# Shaping a minibinder against a NifU-like protein

The target was a bacterial protein containing a NifU N-terminal domain, a fold associated with iron-sulfur cluster assembly.

Target sequence: MLKEPKKTQYDAVGIVGSPACGDQMKMWLKIDKKTERVKKLKWRTFGCASAIASTSAFSEMVTENNGMTIEEALKIKPQRIMERLGGLPNRKIHCSVLADKAFRKAVSDYFRKTGQYRRVLTDGSKVIDSKLNITERDIEEAVLEGATNLNAVQKKLKVGIGSPEVIAEVEQLIRFYAEKYYG

The site spanned strands bearing W28, K42, W43 and R44, a loop through F46 and G47, a helix bearing A49, I52, S56 and E60, and a loop from G86 to P89. The binder was a 90-residue helical protein that met the target mainly through its first two helices.

Starting binder: ETELERVKRVLLRGFRQKLENDLFFVENGEMTIDEAIESAKETFDFLVNYMRAVVEEAGNDEELFQEFVREMEKIFDELLRKLEEIERRR

Here is the predicted structure of the unmutated complex.
């Protein structure tokens, strides 16, 4: 797994994919709480050359000129990233999607950590914990990161702490994904 | 600027930023010097293999490919010098 920066350096982290799938993007944000400008953006990927180029371009777009606000940065579409690059050969344009998805995950992590649950971005999968806006995909990704029991998942996501009625479903999902990926 | 020259430029910028990220983590004690070197070697190999495939598909301009490799090596050497400086200060 990729090394993580010290907590005091960054406010949020977003992860897309896994090393088992061969593509992973991890993104760390430092955010100015008063202005919500993205002050720092660091990233690591096991992905292909296209992922490196597109994420580098995205990072520059977001942090140049004293940083975009979260709202501004969320408007950056993968096509706009590719336009900044001028396109890439071999038709792996999907890689700009990794940067966008990782950034959105990091933004949601920021909103959760600051108690702004209504602002947490959804991903279109089933919402499991509606108070914290945690989805089935969030649980799957926690398991892929190695959280294979309820305590570990709750430490990462806080799922079910204010909503004990969802714990049974969460445990079922943890077992399902742990068996699927770790056997 | 030809398409191959543009691809070369964007890959070199991406490599440089990737290494600058790793250097930042080393300076903050979150990544070791050995880990940064290994990460840089892995990234170097990925990008060289990608560029080789692109160059072969577009007419196999060997001179452009070798120039890309030389520029990648310069960026890698810059990282090594900065890591050596960090080691001396510790």
């Amino acid at each position: 797994m990729l090394k993580e920066p010290k907590k005091t350096q960054y406010d949020a982290v977003g992860i897309v994919g896994s090393p088992a799938c061969g593509d992973q993007m991890k993104m760390w944000l430092k955010i100015d709480k008063k202005t919500e400008r993205v002050k720092k953006l660091k990233w690591r990927t096991f992905g292909c050359a296209s992922a490196i180029a597109s994420t580098s371009a995205f990072s520059e777009m977001v942090t140049e000129n004293n940083g975009m606000t979260i709202e501004e940065a969320l408007k950056i579409k993968p096509q706009r990233i590719m336009e900044r690059l001028g396109g890439l050969p071999n038709r792996k344009i999907h890689c700009s999607v990794l940067a966008d998805k990782a950034f959105r995950k990091a933004v949601s992590d920021y909103f959760r950590k600051t108690g702004q649950y209504r602002r947490v971005l959804t991903d279109g999968s089933k919402v499991i914990d509606s108070k914290l806006n945690i989805t089935e995909r969030d649980i799957e990704e926690a398991v892929l990161e190695g959280a294979t029991n309820l305590n570990a998942v709750q430490k990462k996501l806080k799922v079910g702490i204010g909503s004990p009625e969802v714990i049974a479903e969460v445990e079922q999902l943890i077992r399902f994904y742990a068996e699927k990926y770790y056997g | 600027e030809t398409e191959l020259e543009r691809v070369k430029r964007v890959l070199l910028r991406g490599f440089r930023q990737k290494l600058e990220n790793d250097l930042f983590f080393v300076e903050n004690g979150e990544m070791t010097i050995d880990e940064a070197i290994e990460s840089a070697k892995e990234t170097f190999d990925f990008l060289v293999n990608y560029m080789r495939a692109v160059v072969e598909e577009a007419g196999n301009d060997e001179e452009l490919f070798q120039e890309f490799v030389r520029e990648m090596e310069k960026i890698f050497d810059e990282l090594l010098r900065k890591l050596e400086e960090i080691e001396r200060r510790r």

Every structure and outcome here was a computational prediction, with nothing measured in a lab. Each candidate added mutations to the current lead, the best binder up to that point, and was compared with it.

## The first helix and its neighbors

Engineered into the starting binder, V7A/Q17D was predicted to leave binding about the same. A7 gave up valine's contact with target P89. Binder Q17 had hydrogen-bonded to target W43, S56 and S59, whereas the shorter aspartate reached only S56. These losses carried no evident cost, and the lead stood.

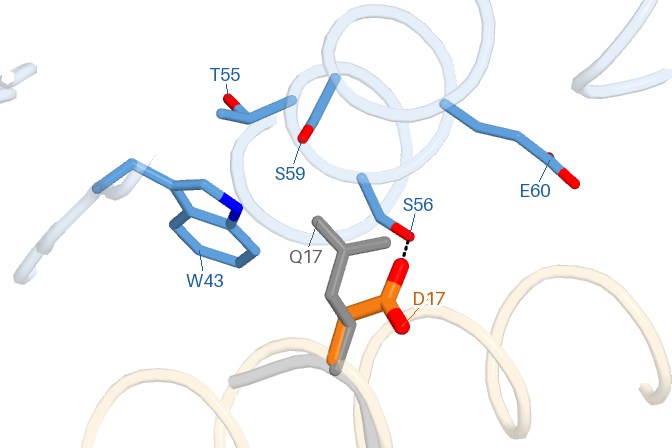
Q17D beside target W43, S56 and S59, with the old side chain in gray, the new one in orange and target residues in blue. In every panel, a dashed line is a polar contact in that particular model; the text goes by what most predictions agree on, which may be fewer bonds.

The N21F/T43L variant was also no different in predicted binding and was set aside. Binder N21 had touched target K42 and hydrogen-bonded to the W43 backbone. Phenylalanine, whose side chain cannot make that bond, lay against target R44 in a different binding pose. Binder L43 met target A49 and I52, so new nonpolar contact may have offset the loss.

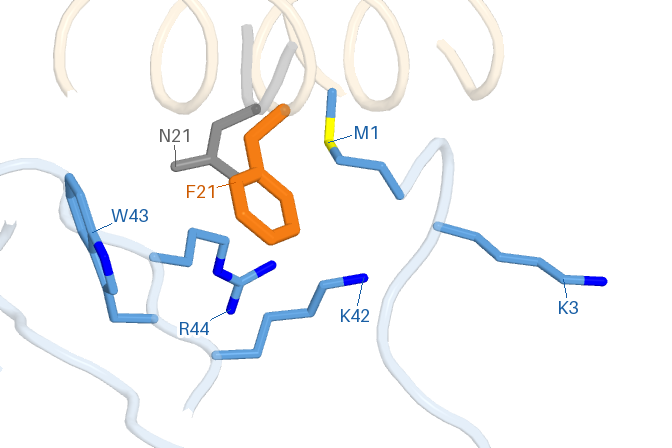
N21F near target K42, W43 and R44, with the old binder overlaid on the new pose.

With E35W, the modelled hold was neither tighter nor looser, and the lead remained. Binder E35 had formed a salt bridge with target K3, while tryptophan only grazed target R44 in a shifted pose. That salt bridge therefore seemed dispensable.

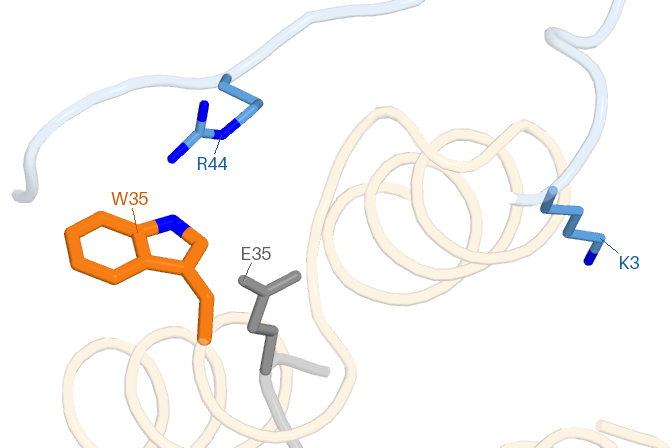
E35W with target K3 and R44.

Introducing Q17D/D22E tightened predicted binding, and this candidate became the lead. This time binder D17 hydrogen-bonded to both target W43 and S56, whose indole NH and hydroxyl suit a carboxylate. Binder R13 gained contact with target E60, and binder K18 with target I52. E22 had no consistent partner, so the contacts did not show why this pair outperformed V7A/Q17D.

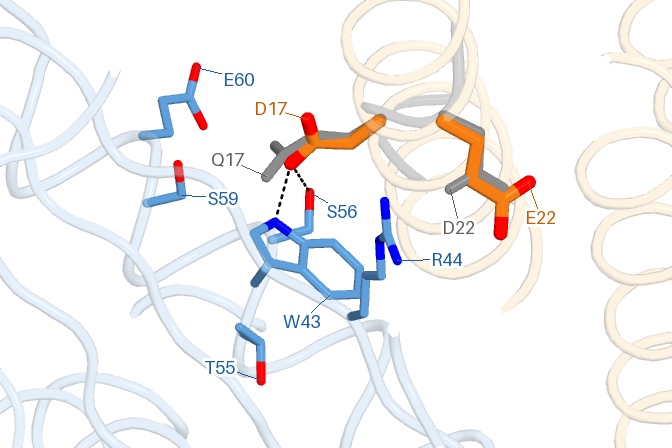
Q17D/D22E with target W43, R44, S56 and S59.

## Two helices across the strands and loops

The V7A/N21S/T43V/F46K variant was a stronger predicted binder and took over as lead. A7 touched target G87 instead of L88 and P89, and binder S21 preserved asparagine's bond to the target W43 backbone. Binder V43 rested on target I52, which threonine had only brushed. Binder K46 traded contact with target C48 for hydrogen bonds to the backbone of target F46 and G47. Both of these last changes were chemically sensible, but no single mutation could be credited.

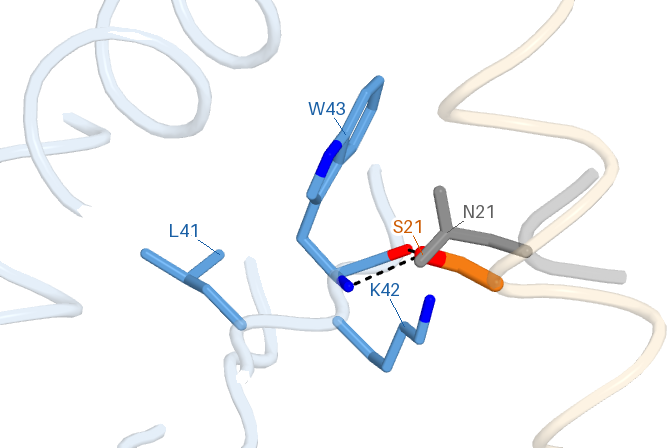
N21S beside target L41, K42 and W43.

G14L/F25Y/V54F/R89L made the computed hold far looser, with no reliable placement on the target, and was discarded. Binder G14 had sat close to target W43, I52 and S56, binder F25 against target W28, W43 and R44, and binder V54 against target P89. Binder R89 had no regular partner. Enlarging three interface residues together may have crowded the site.

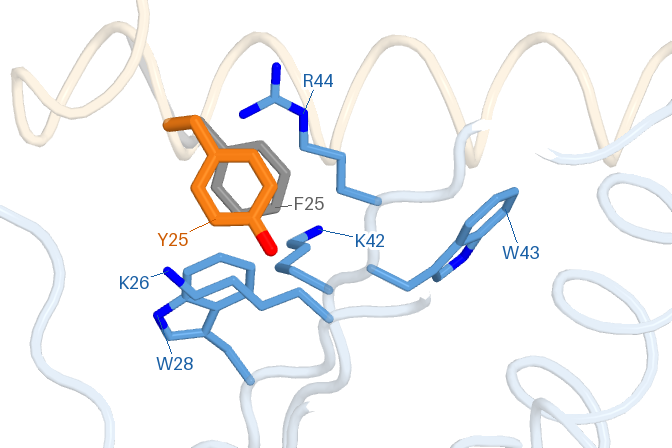
F25Y near target W28, W43 and R44, with the variant overlaid on the earlier design's pose.

Built into the current lead, A7L/K18R/E20P/L47Y sharply weakened predicted binding and was dropped. The model could no longer position the binder with confidence. Binder A7, K18 and L47 had touched target G87, W43 and A49, respectively, while binder E20 had skimmed target K42. Proline disrupts helical hydrogen bonding, making P20 a plausible culprit, though added bulk elsewhere could have contributed.

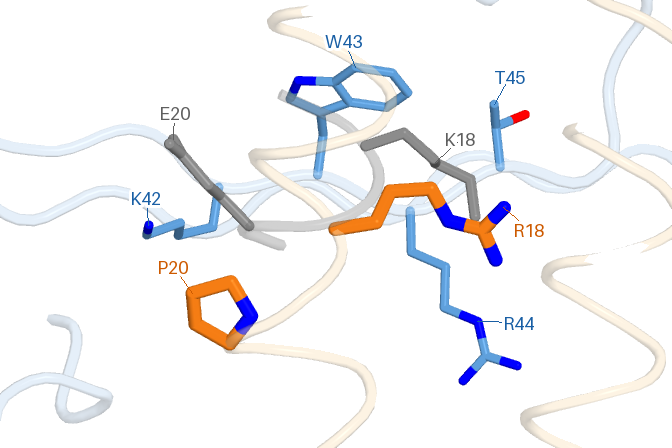
K18R/E20P near target K42, W43 and R44.

## Facing the target's strands

The E3F/F24H variant was predicted to bind far more weakly, without a dependable pose, and was not kept. Binder E3 had only grazed target G86 and G87, whereas binder F24 had lain against target W28 and K42. The smaller, more polar histidine may have covered that tryptophan ring and lysine chain poorly.

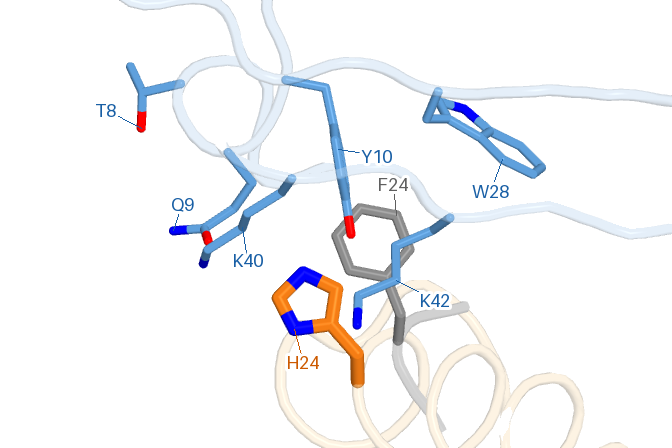
F24H near target Y10, W28 and K42.

For S21G/F25L, the expected hold was again much looser, and the lead stayed. No trustworthy complex emerged. Glycine removed the serine side chain beside target K42 and W43, and leucine removed the ring that had spanned target W28, W43 and R44. Lost surface contact or a more flexible helix could have been responsible.

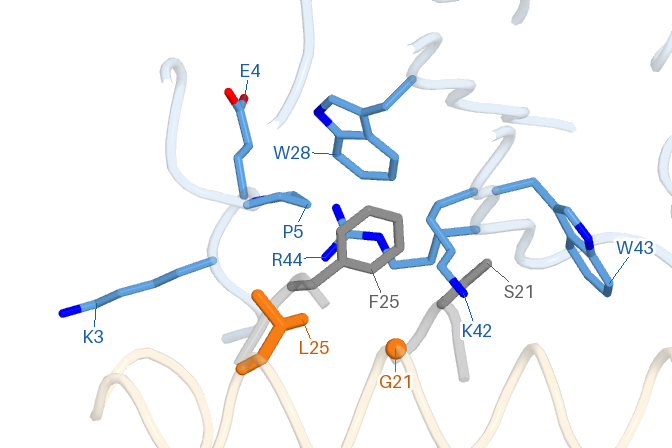
S21G/F25L with target W28, K42, W43 and R44.

On its own, K18F strengthened predicted binding and gave a new lead. Both the old lysine and the new phenylalanine touched target W43, and binder E30 gained a hydrogen bond to target Y10. The gain belonged to this one mutation, probably because an aromatic ring complemented tryptophan better than a flexible, charged chain did.

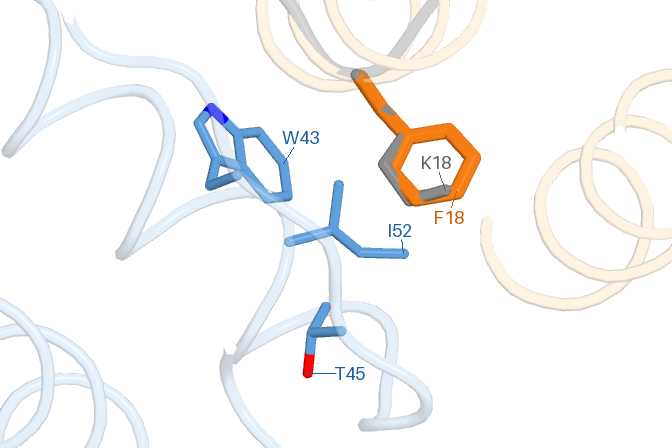
K18F beside target W43, T45 and I52.

The A7D/D17R variant was a far weaker predicted binder, with no convincing pose, and was rejected. Binder D17 had hydrogen-bonded to target S56, and arginine put a long, positive side chain in place of that compact acceptor. Meanwhile, binder D7 introduced charge near the nonpolar target L88. Either mismatch could have mattered.

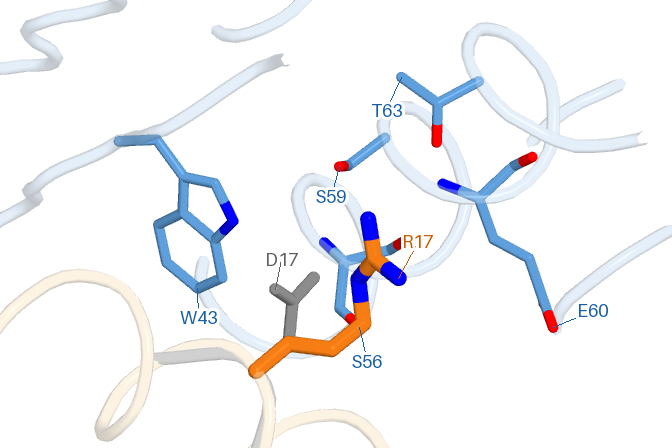
D17R near target W43, S56 and E60, with the variant overlaid on the earlier design's pose.

F24A/E30R loosened the modelled hold and was not carried forward. Binder F24 had touched target Y10 and K42, and binder E30 had hydrogen-bonded to Y10. The binder now adopted another pose, with A24 against target R44 and R30 just reaching target F46. Removing the ring and reversing the charge together apparently unsettled this end of the interface.

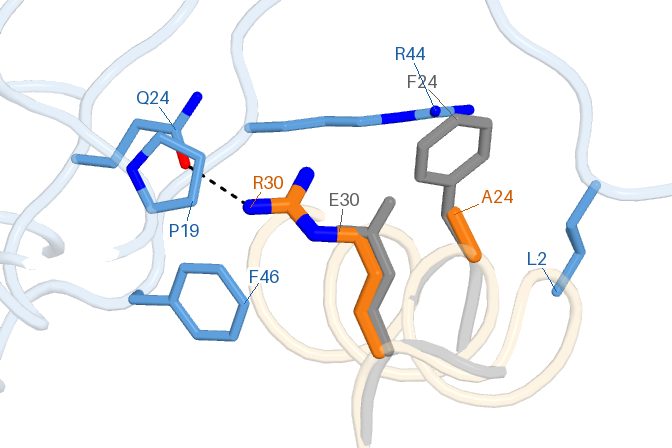
F24A/E30R near target R44 and F46, with the old binder overlaid on the new pose.

Added to the current lead, F24M/L47D greatly reduced predicted binding, leaving the pose uncertain and the lead unchanged. Methionine replaced the ring beside target Y10 and K42, while aspartate put a charge where leucine had covered target A49. Every replacement of binder F24 had accompanied a decline, suggesting that its ring mattered, although none was tested alone.

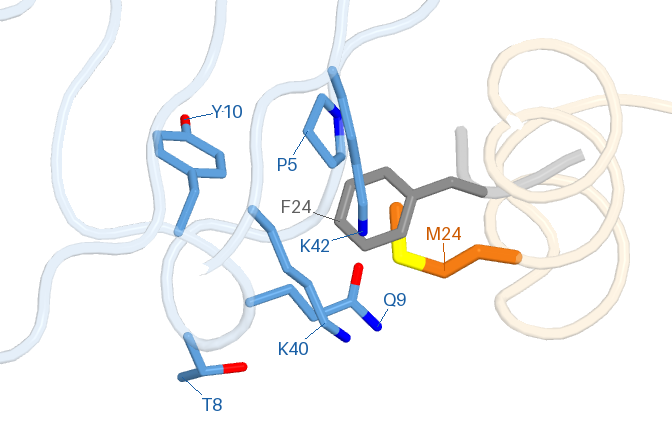
F24M near target Y10, K40 and K42.

## Facing the target's helix

The G14A/S39G variant was a stronger binder in the prediction and became the lead. Binder A14 lightly touched target A53, along with glycine's neighbors W43, I52 and S56. Binder G39 grazed target R44 and F46. Binder F18 now reached both of those residues, and binder E22 formed a salt bridge with R44, although E30 lost target Y10. Alanine may have steadied the first helix while glycine allowed a closer approach, but the two effects were not separated.

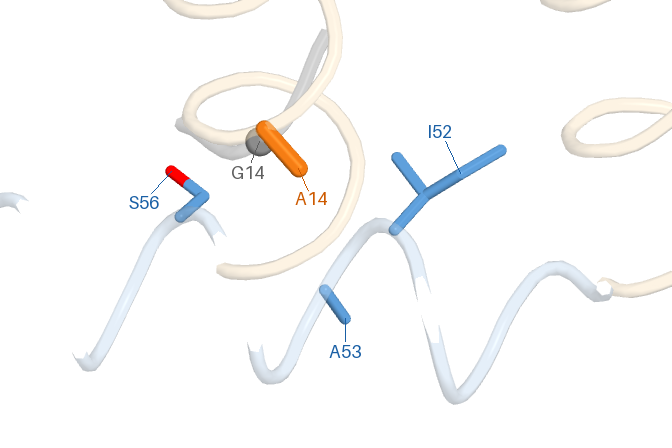
G14A facing target I52, A53 and S56.

With A14N/E20Q, the predicted hold was far looser, and no credible pose remained. Binder E20 had only skimmed target K42, but A14 had faced the target helix directly. Asparagine, like leucine earlier, may have been too large there, though losing the negative charge near K42 could also have hurt.

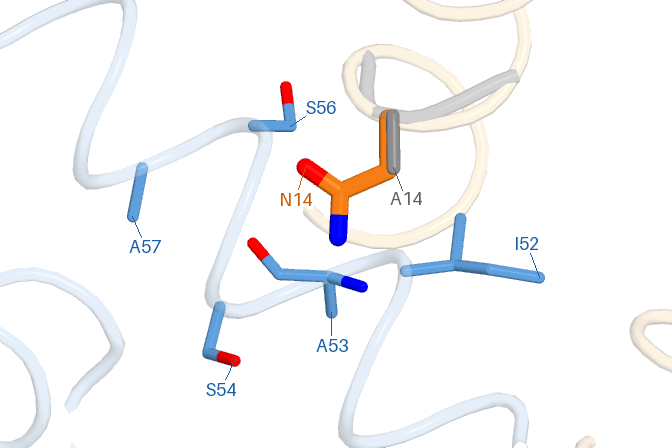
A14N near target I52, A53 and S56, with the variant overlaid on the earlier design's pose.

## The interface as a whole

The best design overall was the G14A/S39G lead, carrying V7A/G14A/Q17D/K18F/N21S/D22E/S39G/T43V/F46K. It was predicted to bind far better than the starting binder, with a confidently modelled interface.

Final binder: ETELERAKRVLLRAFRDFLESELFFVENGEMTIDEAIEGAKEVFDKLVNYMRAVVEEAGNDEELFQEFVREMEKIFDELLRKLEEIERRR

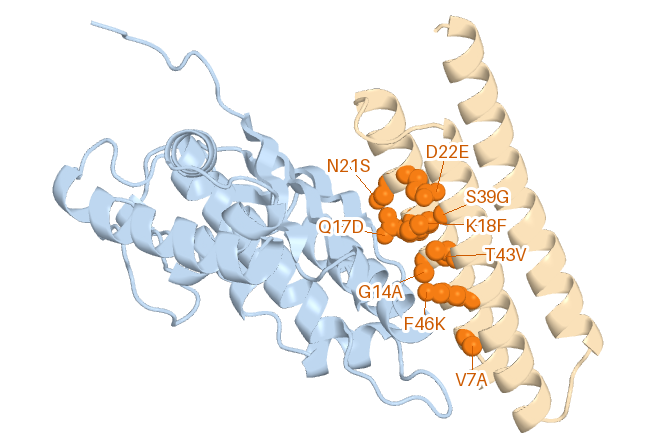
The final complex, with the target in pale blue, the binder in pale orange and side chains that differ from the start as orange spheres.

The predictions favored aromatic cover for the target's strands: binder F18 over target W43, R44 and F46, with binder F24 and F25 over target W28 and K42. Only F18's benefit was isolated. Compact polar residues suited the neighboring positions, with binder D17 bonding to target W43 and S56, and binder S21 to the W43 backbone. Binder R13 and E22 supplied opposite charges for target E60 and R44.

Along the second helix, the favored design set nonpolar V43, L47, Y50 and V54 against target I52, A49 and P89, while binder K46 bonded to the backbone of target F46 and G47. Small residues suited binder positions 14 and 39.

The predictions argued against anything larger than alanine at binder position 14, replacing F24 or F25, proline within the first helix, arginine at 17, and aspartate at 7 or 47. These cautions all came from combined mutations, so each remained an inference.